The target surface covered by this binder is a largely hydrophobic patch of loops, strands and helix, dotted with lysines. It belongs to a bacterial Coenzyme Q-binding protein COQ10 START domain-containing protein.

Target sequence, possibly one domain of the protein: MGVHVLKRDQLLKDVSMQEAWSFFSSPENLKKITPDYMGFDIISNADTEEMYPGQIIRYVVKPVAGIPMKWTTEITQVKEPYFFIDEQKQGPYKIWHHQHRFKEVEHGVLMEDIVHYQPPMGVLGDLANKVLIRKKLKEIFDYRKKIIKDIFGKNA

Starting minibinder, 64 residues: NEEEEEKILLKLLKKSFKKALKEYNKKKKKYKKENGKDPEDDDEEIMKLMYKLAFMLYLMKDLQ

Predicted starting complex, target first:
Amino acid sequence: MGVHVLKRDQLLKDVSMQEAWSFFSSPENLKKITPDYMGFDIISNADTEEMYPGQIIRYVVKPVAGIPMKWTTEITQVKEPYFFIDEQKQGPYKIWHHQHRFKEVEHGVLMEDIVHYQPPMGVLGDLANKVLIRKKLKEIFDYRKKIIKDIFGKNA
Amino acid sequence: NEEEEEKILLKLLKKSFKKALKEYNKKKKKYKKENGKDPEDDDEEIMKLMYKLAFMLYLMKDLQ
Repeated sequence: MGVHVLKRDQLLKDVSMQEAWSFFSSPENLKKITPDYMGFDIISNADTEEMYPGQIIRYVVKPVAGIPMKWTTEITQVKEPYFFIDEQKQGPYKIWHHQHRFKEVEHGVLMEDIVHYQPPMGVLGDLANKVLIRKKLKEIFDYRKKIIKDIFGKNA
Repeated sequence: NEEEEEKILLKLLKKSFKKALKEYNKKKKKYKKENGKDPEDDDEEIMKLMYKLAFMLYLMKDLQ
């Protein structure tokens, strides 16, 4: 029973660090880059423009036949504009730890997503990850990459 | 071999789902007997089972 790692990166061409930070530090913008079938709605978040360590963000997701599931996330670390980390406090995974990192490079910002995750179901979860879960997560991040490219790629 | 692995996973998920559902229903009955109402999101063990069941349904639906 292991903790699995998914690492993705993407160059945001001709974008400043603050522009990247402003977009990705907003839960509403993260919703825009999540596939529709996730049914992602934010149900509790202070209407603040600044992300802060200890912030609790709650979502409703409907991954199966419109059945709502509450997902509670804590923002555990924030170092604007370089990175923030969120962790599942209540939800379907045994472990979900997501780093959002931004690095200034010659022609823009290199954005990195590093997810450490462990499905429920113990050893069966490891098999499910090998066969299906990793693929589904890759599809979600591929969709995210495509939408982000459309949002920022017009500057290229 | 991917198709065979998916079939094996589906079979194991169905078996595990039946077991978890039985446990979930047993815990819900006990909760209702002790508290006079159905649980919402106020019992951590029941919530964990609910999340596990929903996750297994999500995976099984994709494999079928």

The binder's first helix lies against target Leu124, Leu127, Ala128 and Val131, while its second reaches from target Lys70 past Met121 to Lys136. All structures here are modeled, and every verdict on binding is a prediction drawn from them, not a measurement. Each candidate makes substitutions in the parent sequence, the best binder so far, and is compared with it.

## Position 7

Does p.Lys7Glu make this a better binder?

Prediction: No, it's no different. Neither lysine nor glutamate makes steady contact with the target from this first-helix position, which probably explains why reversing the charge matters little. The parent sequence stays.

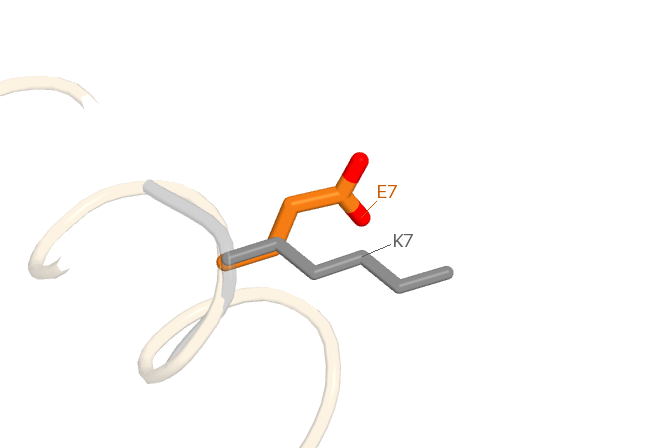
Binder p.Lys7Glu, with the old side chain gray and the new one orange; target residues, blue in close-ups, are too distant to appear. Here and below, any dashes link polar atoms that lie close in one sampled model; the text counts only contacts that most of the models share.

## Positions 5 and 51

Briefly, what do p.Glu5Asp and p.Tyr51Asn do to binding?

Prediction: No appreciable effect. Binder Asp5 keeps the salt bridge to target Lys130. In the second helix, Tyr51 lies against target Met69, Lys70, Gln90, Gly91 and Pro92. The smaller asparagine retains only the Gly91 packing, but preserves a hydrogen bond to the Lys70 backbone, suggesting the ring is dispensable. Neither substitution is kept.

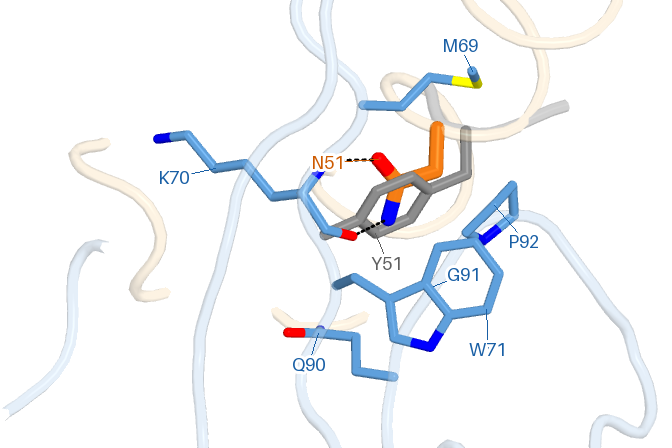
Binder p.Tyr51Asn beside target Met69, Lys70, Gln90 and Gly91.

## Positions 6 and 51

Is binding stronger or weaker with p.Glu6His and p.Tyr51Gln?

Prediction: Neither; about equal. Binder His6 rests against target Val131, as glutamate does. Binder Gln51 gives up the tyrosine's packing, yet the hydrogen bond to the target's Lys70 backbone again survives. The parent sequence is unchanged.

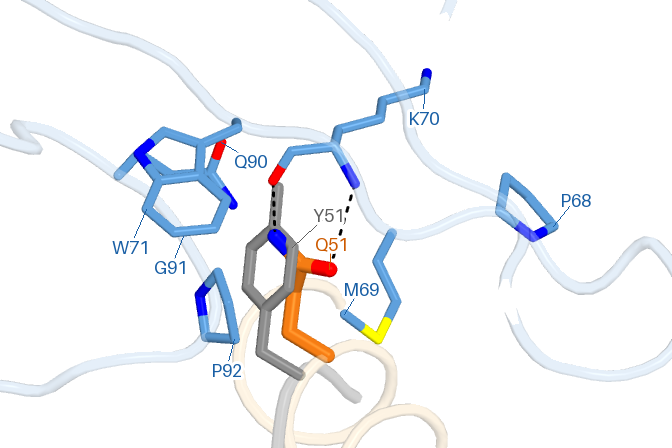
Binder p.Tyr51Gln near target Met69, Lys70, Gln90 and Gly91.

## Position 28

Does p.Lys28Val improve the binder?

Prediction: No, it fares much the same. This first-helix position has no lasting target contact with either side chain, so the added hydrophobicity apparently finds no partner. The valine is not kept.

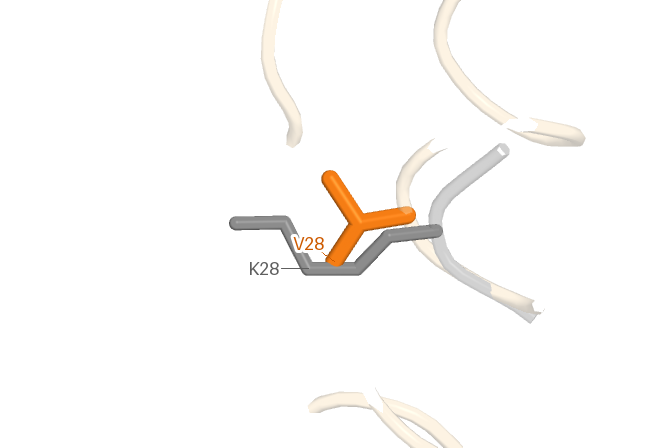
Binder p.Lys28Val, with no target residue near enough to draw.

## Position 12

In short, how does p.Leu12Val affect binding?

Prediction: It impairs it. Both side chains touch target Leu124, so the contacts alone do not explain the loss. Valine is shorter and less suited to helices, and either property might contribute. The binder keeps Leu12.

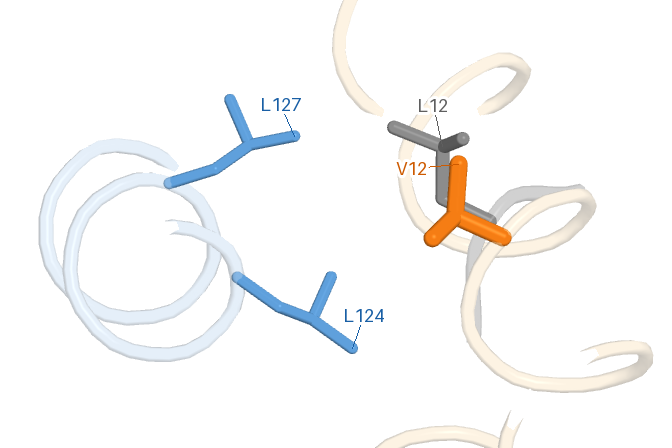
Binder p.Leu12Val beside target Leu124 and Leu127.

## Positions 5 and 9

Which word fits binding with p.Glu5Tyr and p.Leu9Tyr, stronger or weaker?

Prediction: Weaker, by a wide margin. In the parent sequence, Glu5 pairs with target Lys130, and Leu9 nestles among target Leu127, Ala128 and Val131. The candidate cannot be placed reliably on the target, leaving its contacts unknown. A bulky ring may crowd the leucine's site, but neither substitution is tested alone. Both are discarded.

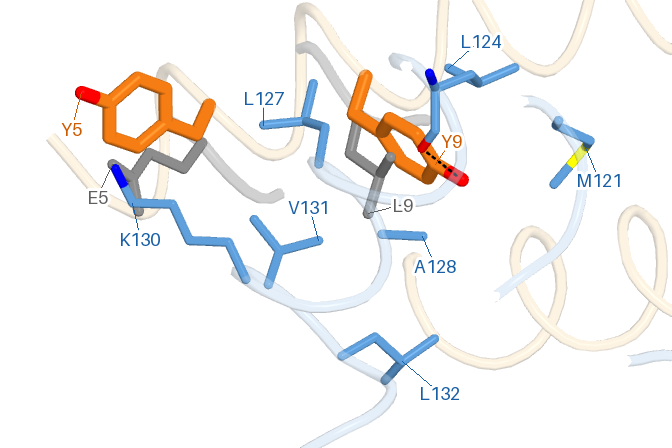
Binder p.Leu9Tyr and p.Glu5Tyr with target Leu127, Ala128, Lys130 and Val131.

## Position 62

Does p.Asp62Met make for a better binder?

Prediction: No, an equivalent one. Near the end of the second helix, methionine retains aspartate's packing against target Leu132 and Lys136 but loses the salt bridge to that lysine. Nonpolar contact may offset the missing charge pair. The parent sequence stands.

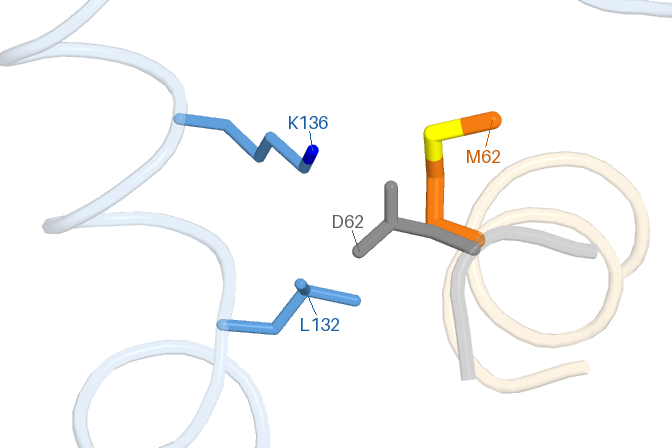
Binder p.Asp62Met beside target Leu132 and Lys136.

## Positions 51 and 62

Briefly, what do p.Tyr51Asn and p.Asp62Glu do to binding?

Prediction: They improve it. Binder Asn51 sheds most of the tyrosine's packing, while still touching target Gly91 and hydrogen-bonding to the Lys70 backbone. Binder Glu62 keeps aspartate's contacts with target Leu132 and Lys136, salt bridge included. Meanwhile, binder Phe55 gains target Met69 and Pro92 and loses Met121.

Glutamate's extra reach may suit the salt bridge, since the earlier asparagine candidate shows no gain. That candidate also carries p.Glu5Asp, however, so credit stays with the pair. Both substitutions enter the parent sequence.

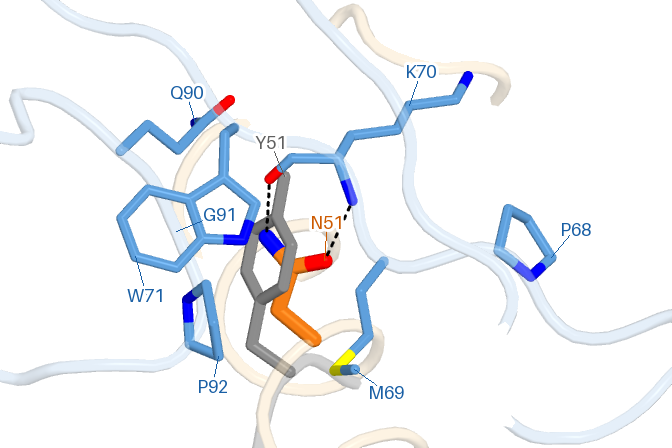
Binder p.Tyr51Asn with target Met69, Lys70, Gly91 and Pro92.

## Positions 5 and 61

Stronger or weaker: how is binding with p.Glu5Ile and p.Lys61Met?

Prediction: Weaker. Binder Ile5 forfeits the salt bridge to target Lys130 and only grazes Leu127 and Val131. Binder Met61 settles against target Val64, which the lysine merely brushes. The lost charge pair may outweigh that packing, though the two effects cannot be separated. Neither substitution is kept.

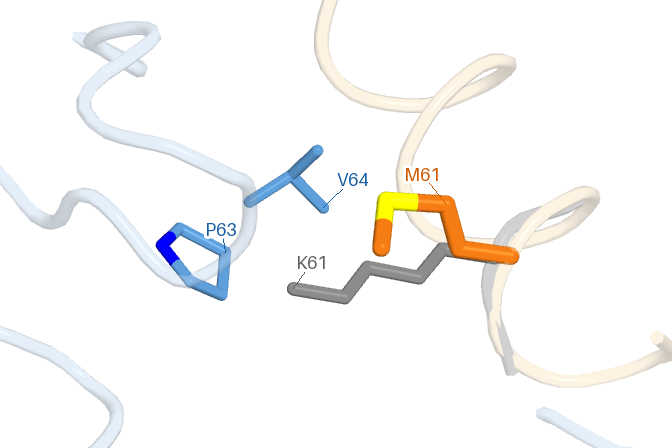
Binder p.Lys61Met beside target Pro63 and Val64.

## Positions 61 and 62

Do p.Lys61Ile and p.Glu62Asp make this a better binder?

Prediction: No, a worse one. Binder Ile61 makes fuller contact with target Val64 than lysine does. Binder Asp62 still touches target Leu132 and pairs with Lys136, but no longer packs against that lysine. This fits an advantage for the longer glutamate, although removing binder Lys61, as in the previous candidate, could also be responsible. The parent sequence stays.

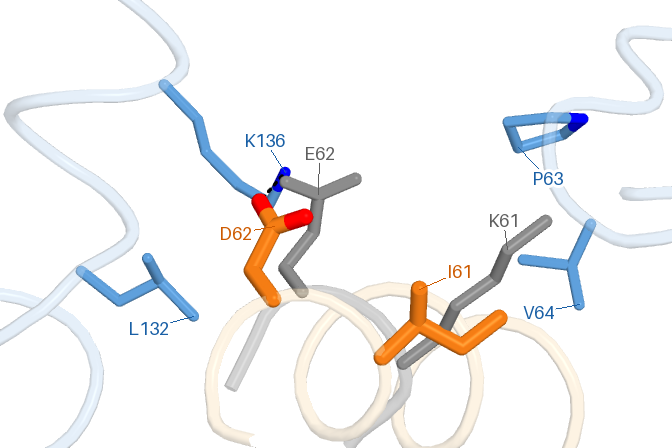
Binder p.Glu62Asp and p.Lys61Ile with target Pro63, Val64, Leu132 and Lys136.

## Position 52

In short, how does p.Lys52Leu affect binding?

Prediction: It improves it. The second-helix lysine scarcely reaches target Met121, whereas leucine lies against both Pro120 and Met121. Presenting a hydrocarbon side chain instead of a charged one to this nonpolar loop is the likely benefit. Leu52 joins the parent sequence.

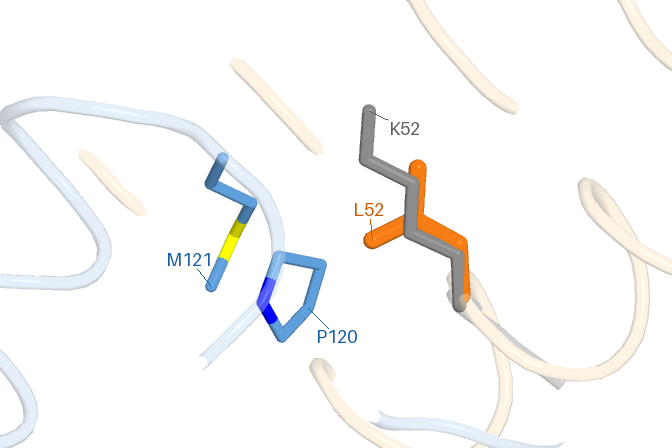
Binder p.Lys52Leu beside target Pro120 and Met121.

## Positions 9 and 55

Is binding stronger or weaker with p.Leu9Met and p.Phe55Ile?

Prediction: Far weaker. No dependable bound arrangement emerges. In the parent sequence, Leu9 meets target Leu127, Ala128 and Val131, while Phe55 spans target Met69, Pro92, Tyr93, Pro120 and Ile133. Isoleucine may be unable to fill the ring's space, or flexible methionine may fit poorly. Either could be to blame, and both are dropped.

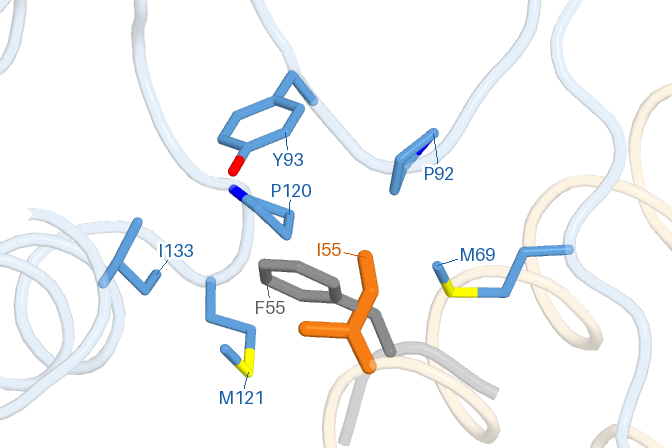
Binder p.Phe55Ile with target Met69, Pro92, Tyr93, Pro120 and Ile133.

## Position 57

Does p.Leu57Ala give a better binder?

Prediction: No, it's about the same. Binder Leu57 leans on target Ile67, while alanine only skims Val64 and Ile67. Packing on this target loop from position 57 therefore seems to contribute little. The parent sequence retains leucine.

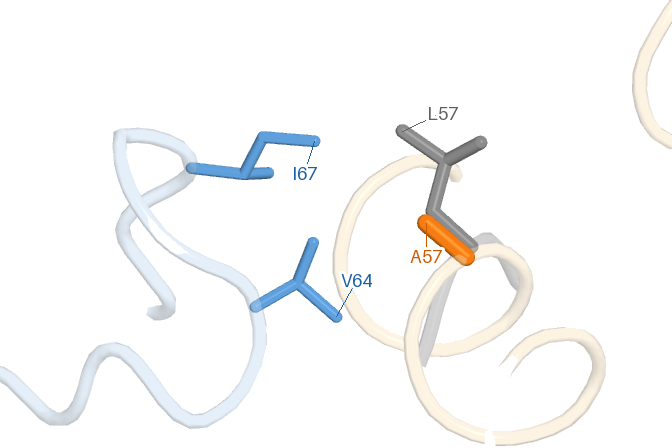
Binder p.Leu57Ala near target Val64 and Ile67.

## Positions 47 and 58

Briefly, what do p.Met47Val and p.Tyr58Trp do to binding?

Prediction: Essentially nothing. Binder Val47 largely loses methionine's contact with target Gln90. Binder Trp58 keeps tyrosine's contact with target Pro63 and trades Val64 for Met69 and Lys136. Gains and losses may cancel, or both may be small. Neither substitution is adopted.

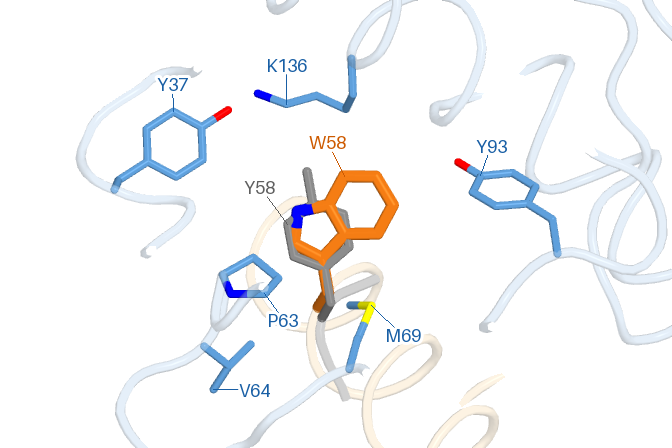
Binder p.Tyr58Trp among target Pro63, Val64, Met69 and Lys136.

## Positions 57 and 58

Which describes binding with p.Leu57Ala and p.Tyr58Trp, stronger or weaker?

Prediction: Neither; roughly equal. Binder Ala57 again loosens contact with target Ile67, and the tryptophan touches target Pro63 and Lys136 instead of Pro63 and Val64. Since alanine alone is neutral, the larger ring appears to add little. The parent sequence stands.

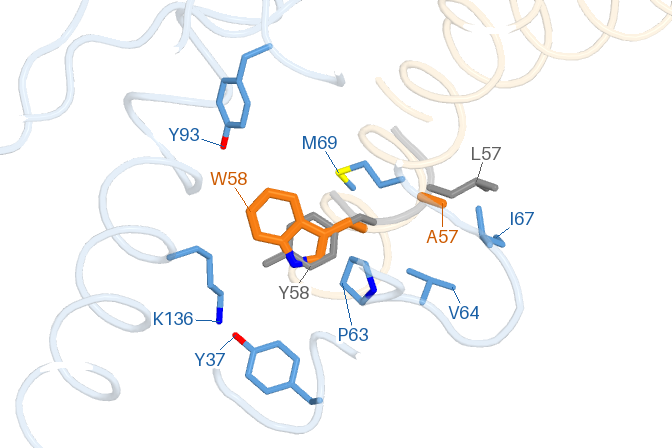
Binder p.Tyr58Trp and p.Leu57Ala with target Pro63, Val64, Ile67 and Lys136.

## Position 51

Does p.Asn51Lys make this a better binder?

Prediction: No, a worse one. The new lysine makes only glancing contact with target Lys70, Gln90 and Gly91. It lacks the hydrogen bond to the Lys70 backbone seen with tyrosine, asparagine and glutamine, a plausible cause, and it puts a positive charge near that target lysine. Binder Phe55 also loses target Met69, and binder Lys61 loses a hydrogen bond to the target's Pro63 backbone. Asparagine stays.

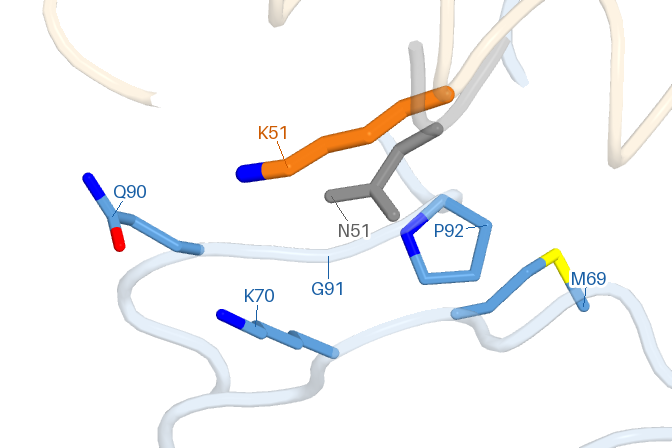
Binder p.Asn51Lys near target Lys70, Gln90 and Gly91.

## The resulting design

The best design carries p.Tyr51Asn, p.Lys52Leu and p.Asp62Glu. It is predicted to bind better than the starting minibinder, and its interface is modeled with confidence.

Final sequence: NEEEEEKILLKLLKKSFKKALKEYNKKKKKYKKENGKDPEDDDEEIMKLMNLLAFMLYLMKELQ

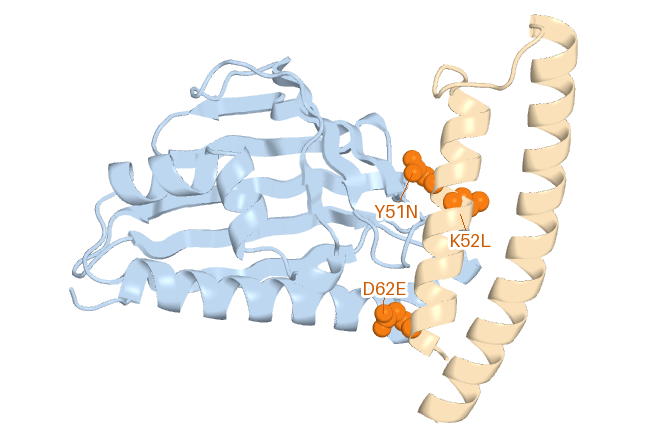
The whole final complex, with the target pale blue, the binder pale orange and the side chains that differ from the start as orange spheres.

## What does this target want from a binder?

The predictions favor hydrophobic packing from both binder helices. In the first, Leu9 sits among target Leu127, Ala128 and Val131, and Leu12 meets target Leu124. In the second, Phe55 occupies the center of the patch, and Leu52, the only gain traced to a single substitution, covers target Pro120 and Met121.

Around this core, they favor polar partners: a neutral residue such as asparagine at binder position 51, hydrogen-bonded to the target's Lys70 backbone, an acidic residue at 5 facing target Lys130, and probably glutamate at 62 facing target Lys136. Binder positions 6, 7, 28, 47, 57 and 58 tolerate the substitutions tried, without predicted gain.

The predictions argue against valine at binder position 12, lysine at 51 and, less certainly, a hydrophobic replacement for Lys61. The largest computed losses come from changing binder Leu9 together with Glu5 or Phe55, so those residues are the safest to preserve.